The target was 2-aminomuconate deaminase from Burkholderiales. Its site consisted of a helical surface and neighbouring loops, mixing hydrophobic and charged side chains, and the binder was a 68-residue minibinder. All structures and binding effects described here were predicted computationally, not measured in experiments.

Target sequence: MTPAPAPLANYSDVRRSGQQLYVSGTTARLADGVAGVTVGPAGAKTYDVGAQTDVILQKIDTALRPHGSSVGRCVAMTCYLVDMADFAAFNEAYNRWFPPQVVTPTRTCVAVLALPHPDMRVEITAIAGLPERDEGPGTSD

Starting binder: SEELAKKRRKEMLKIAKQAKKQGKPTIQVYIELNGGTLTDKDLNIWANTMTLLRAMAKAKGIKPDFLN

In the starting model, the binder's third helix placed D40, L43 and N44 against target L30, W46 against target A51, D54 and V55, and T51 and R54 against target D48. From the binder's second helix, I27, Q28 and I31 together covered target D54, V55, Q58 and W97. Binder loop residues P25 and N68 lay against target R96, with P25 also reaching W97. Each variant was compared with the parent sequence, meaning the best design up to that point.

## Variant 1: D40→I

With D40→I, predicted affinity fell sharply. The binder's aspartate had rested against target L30 and A31 and hydrogen-bonded to the A31 backbone. Isoleucine has no side-chain group for that bond, which may explain the loss, although the variant could not be placed reliably on the target.

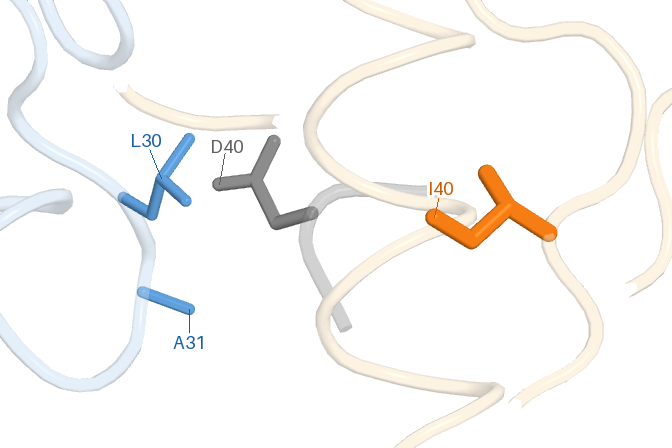
D40→I overlaid on the parent's pose, with the old side chain in gray, the new one in orange and target L30 and A31 in blue. In every panel, a dashed line is a polar contact in that particular model; some don't hold up in repeat predictions, and the text doesn't count them.

## Variant 2: D40→L, N44→V, T51→R

Combining D40→L, N44→V and T51→R greatly reduced predicted binding and left the pose uncertain. The mutations removed side chains that had hydrogen-bonded to target A31 and D48, and altered a contact with target L30. Any of the three could have been responsible.

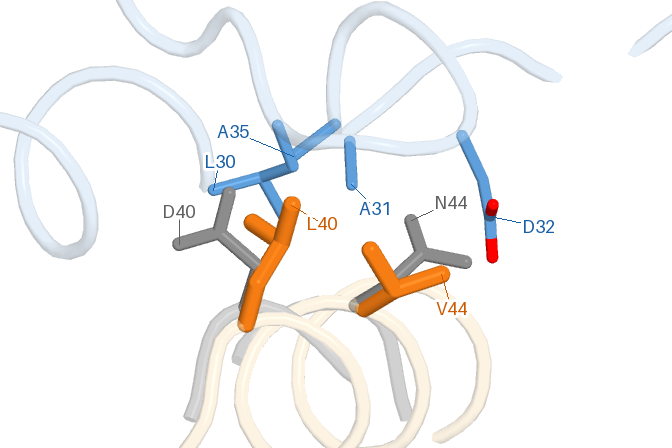
D40→L and N44→V overlaid on the parent's pose, beside target L30, A31, D32 and A35.

## Variant 3: W46→Y

W46→Y improved the modelled interface and was carried forward. In the binder's third helix, tryptophan had covered target A51, D54 and V55, whereas tyrosine concentrated on D54 and formed a hydrogen bond to it. A hydroxyl paired with this acidic residue was apparently worth more than the broader ring.

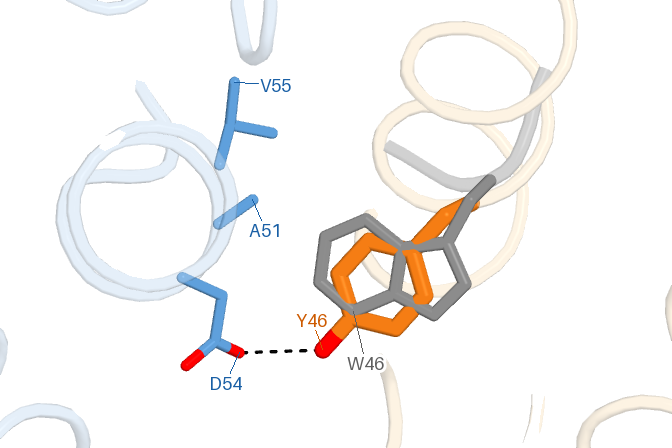
W46→Y with target A51, D54 and V55.

## Variant 4: E11→Q, N44→R, A55→K

The variant carrying E11→Q, N44→R and A55→K came out ahead in the prediction and became the parent sequence. Binder R44 kept the contact with target L30 and added a salt bridge to D32 and hydrogen bonds to the backbone of G33 and V34. Binder Q11, in the first helix, made no lasting contact, K55 only grazed target T38 and T46, and binder D40 lost its packing against target A31. Arginine suits a loop offering an acid and backbone carbonyls, but its contribution was not isolated.

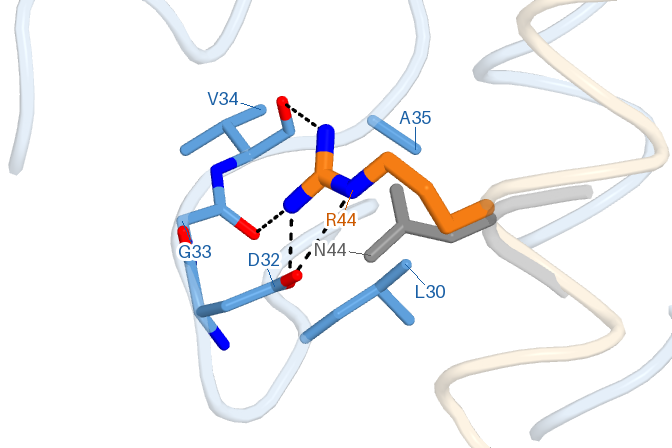
N44→R with target L30, D32, G33, V34 and A35.

## Variant 5: L33→N

Predicted binding was essentially unchanged by L33→N, which was not kept. Neither side chain at this position in the binder's second helix engaged the target consistently.

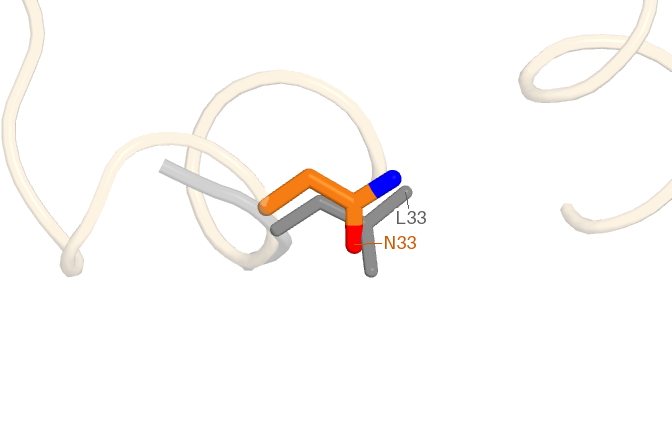
L33→N, with no target residue near enough to show.

## Variant 6: K24→W, R44→K, T51→K

Together, K24→W, R44→K and T51→K made predicted affinity much lower, and no dependable pose emerged. Binder K24 had only brushed target R96, but R44 had held the target loop around D32, and T51 had hydrogen-bonded to target D48. Lysine keeps arginine's charge without its spread of hydrogen-bond donors, a possible cause that could not be separated from the other mutations.

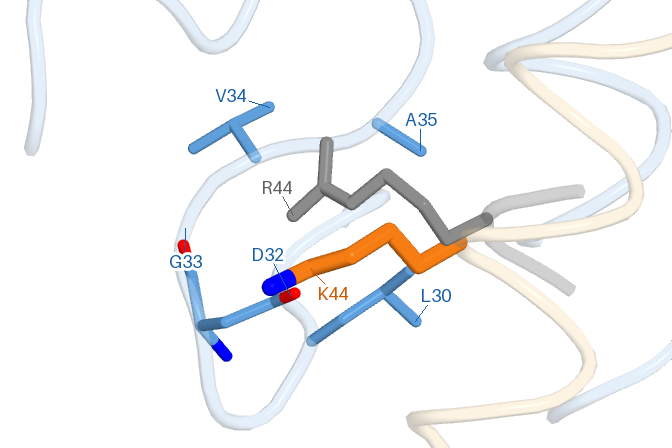
R44→K overlaid on the parent's pose, beside target L30 and D32 to A35.

## Variant 7: Y46→S

The modelled interface deteriorated severely with Y46→S. Serine made no stable contact, so both the hydrogen bond and the packing against target D54 disappeared. Binder I27 shifted from target Q58 to V55, while binder L38 and L43 picked up target T62 and Q58, respectively. Serine also carries a hydroxyl, but presumably lacked the reach to use it.

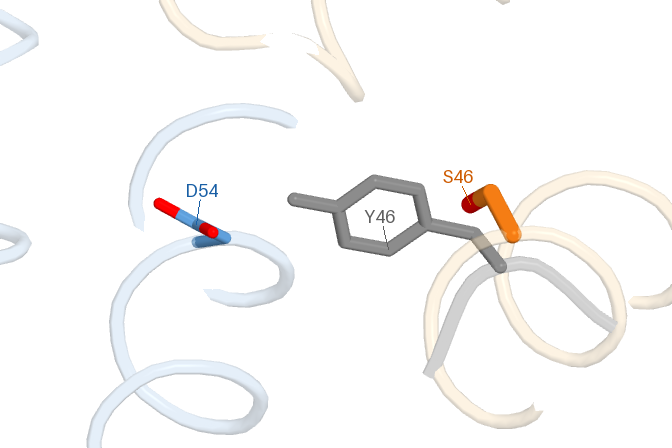
Y46→S with target D54.

## Variant 8: I31→A

Predicted affinity rose with I31→A, and the mutation joined the parent sequence. This second-helix position only skimmed target Q58, both before and after. The new contacts came from binder L43, which settled against target V55, Q58 and K59. Removing bulk may have let the third helix sit closer.

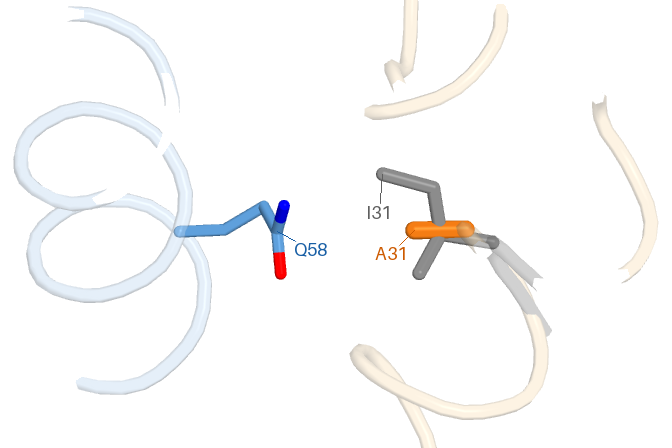
I31→A with target Q58.

## Variant 9: L33→Q

L33→Q came out about level in the prediction, so leucine stayed. Like asparagine before it, glutamine found no regular partner on the target.

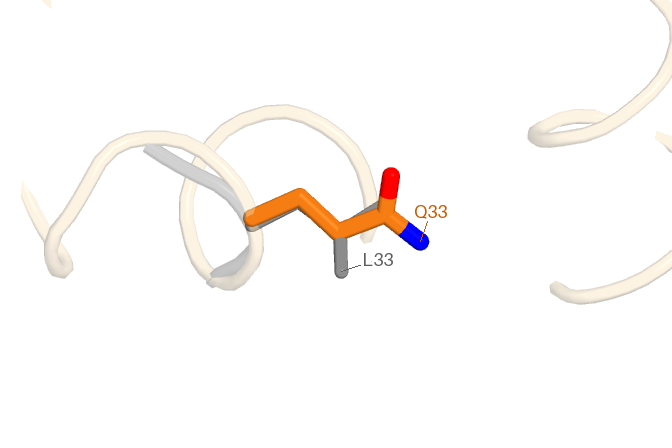
L33→Q, with no target residue within drawing range.

## Variant 10: A47→R

After A47→R, predicted binding was strongly reduced, and the binder had no well-defined placement. The alanine, in the third helix, had made glancing contact with target A35, G36, A51 and V55. That space was probably too confined for a long, charged side chain.

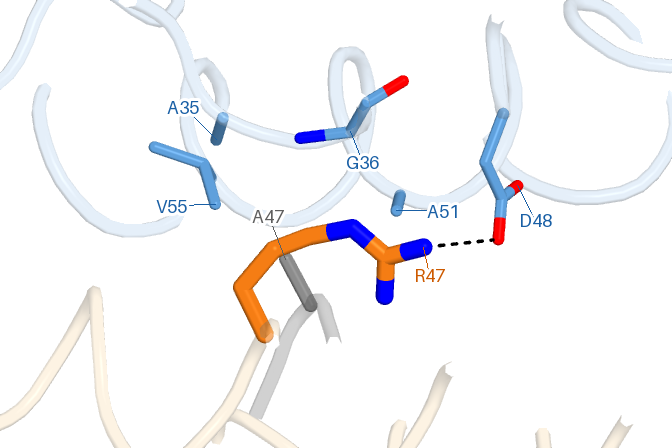
A47→R with target A35, G36, D48, A51 and V55.

## Variant 11: L43→M

L43→M left predicted affinity about the same and was not adopted. Methionine retained leucine's contacts with target L30, V55 and K59 but dropped Q58, while binder I27 gained target V55. Either hydrophobic side chain seemed able to fill this space.

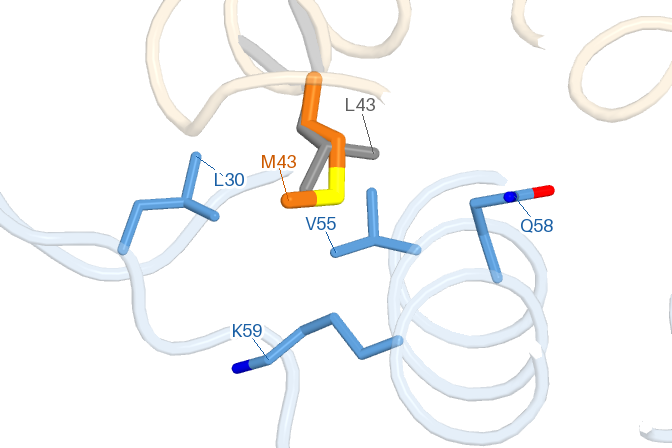
L43→M with target L30, V55, Q58 and K59.

## Variant 12: I27→Q, T37→Y, R44→L

The combination of I27→Q, T37→Y and R44→L came out far behind in the prediction. Binder L44 lay against target L30 and A35 without arginine's salt bridge and hydrogen bonds. Binder Q27 added a hydrogen bond to target Q58, Y37 reached target M1 from a binder loop, and D40 regained packing on target A31. However, binder Q28 lost target W97 and L43 lost target V55. The missing arginine was a plausible cause, though not the only candidate.

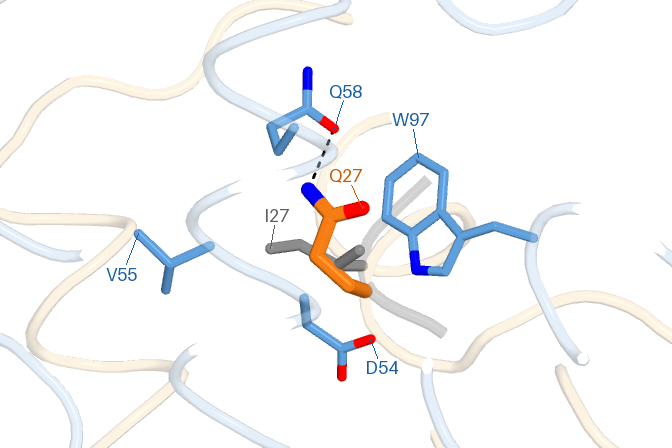
I27→Q with target D54, V55, Q58 and W97.

## Variant 13: P25→A, D40→N, R44→T

Predicted affinity was lower with P25→A, D40→N and R44→T. Binder A25 still met target R96 and W97, N40 preserved the hydrogen bond to target A31, and binder N68 gained one to target R96. Binder T44, however, scarcely reached target L30 and made none of arginine's polar contacts. This pointed to position 44 without proving it responsible.

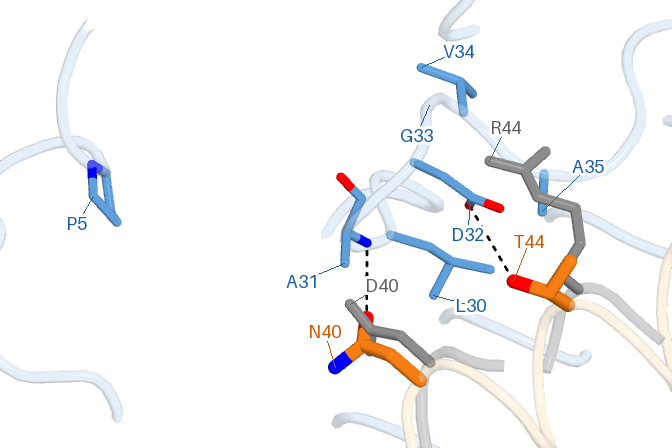
D40→N and R44→T with target P5 and L30 to A35.

## Variant 14: T49→V

T49→V made no appreciable difference to predicted binding and was set aside. Although it lay in the binder's third helix, this position held no persistent target contact with either side chain.

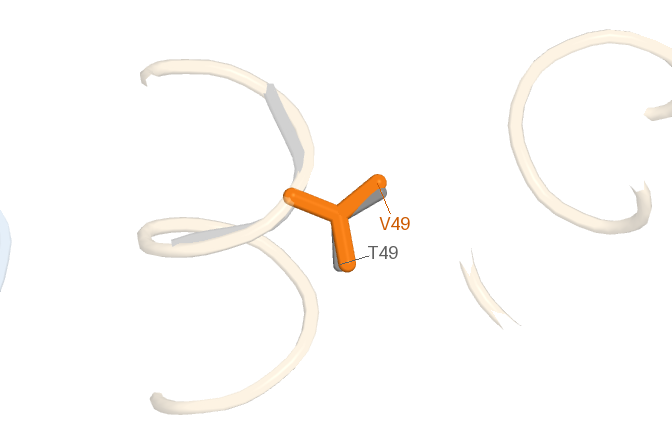
T49→V, with no target residue close enough to appear.

## Variant 15: I27→V

With I27→V, the modelled interface held roughly steady, and the parent sequence was retained. Valine touched the same target residues, D54, Q58 and W97, suggesting that isoleucine's extra carbon added little.

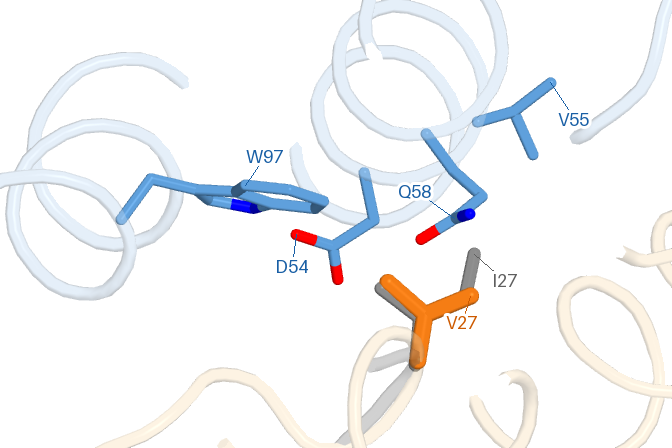
I27→V with target D54, V55, Q58 and W97.

## Variant 16: N68→Y

Predicted affinity hardly moved with N68→Y, which was not carried forward. The binder's terminal residue leaned on target R96 in both cases, and the aromatic ring found no additional partner.

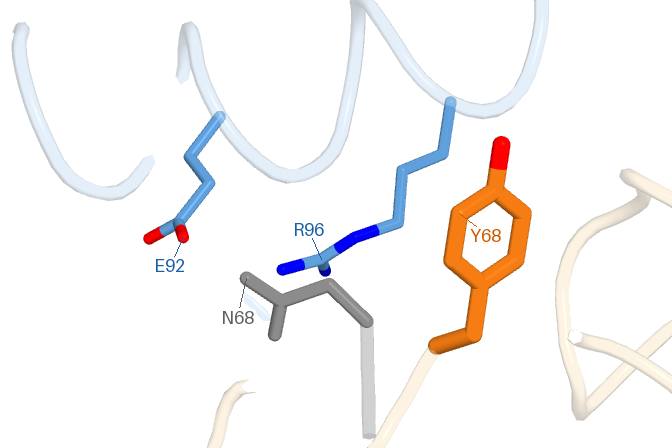
N68→Y with target E92 and R96.

## The resulting design

The best design was variant 8, which carried E11→Q, I31→A, N44→R, W46→Y and A55→K. It came out far ahead of the starting binder in the prediction, and its interface was modelled with confidence.

Final binder: SEELAKKRRKQMLKIAKQAKKQGKPTIQVYAELNGGTLTDKDLRIYANTMTLLRKMAKAKGIKPDFLN

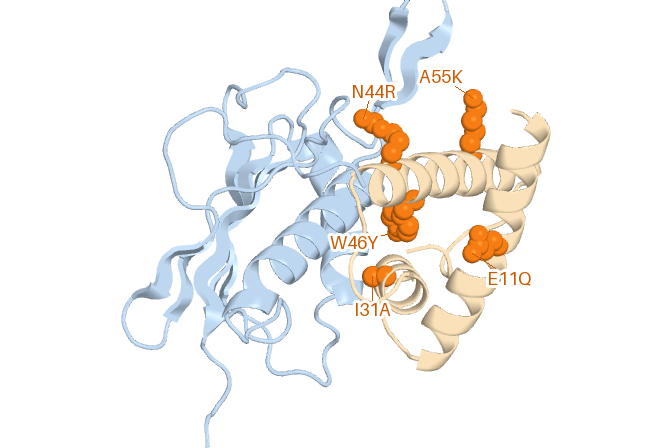
The final complex, with the target in pale blue, the binder in pale orange and the side chains that differ from the start as orange spheres.

## What the predictions favored

The predictions favored a third helix with polar anchors around a hydrophobic contact. At binder position 46, they preferred tyrosine, which reached and hydrogen-bonded to target D54, over tryptophan and especially serine. At position 44, they pointed to arginine, engaging target D32 and the adjacent backbone, although this position was only ever mutated alongside others. Position 40 appeared to need a polar side chain able to bond to the backbone of target A31. Binder T51 and R54 paired with target D48, but neither was tested alone.

For packing, leucine or methionine served at binder position 43, against target L30, V55 and K59, and isoleucine or valine at position 27, against target D54, Q58 and W97. Binder P25, Q28 and N68 covered the target patch at R96 and W97. Alanine was favored over isoleucine at binder position 31, while the mutations tried at 33, 49 and 68 offered nothing.

The clearest things to avoid, according to the predictions, were a hydrophobic side chain at binder position 40, a short one at 46 and a large, charged one at 47. Every variant that replaced binder R44 or put a positive charge at binder position 51 also had lower predicted affinity, though each carried other mutations too.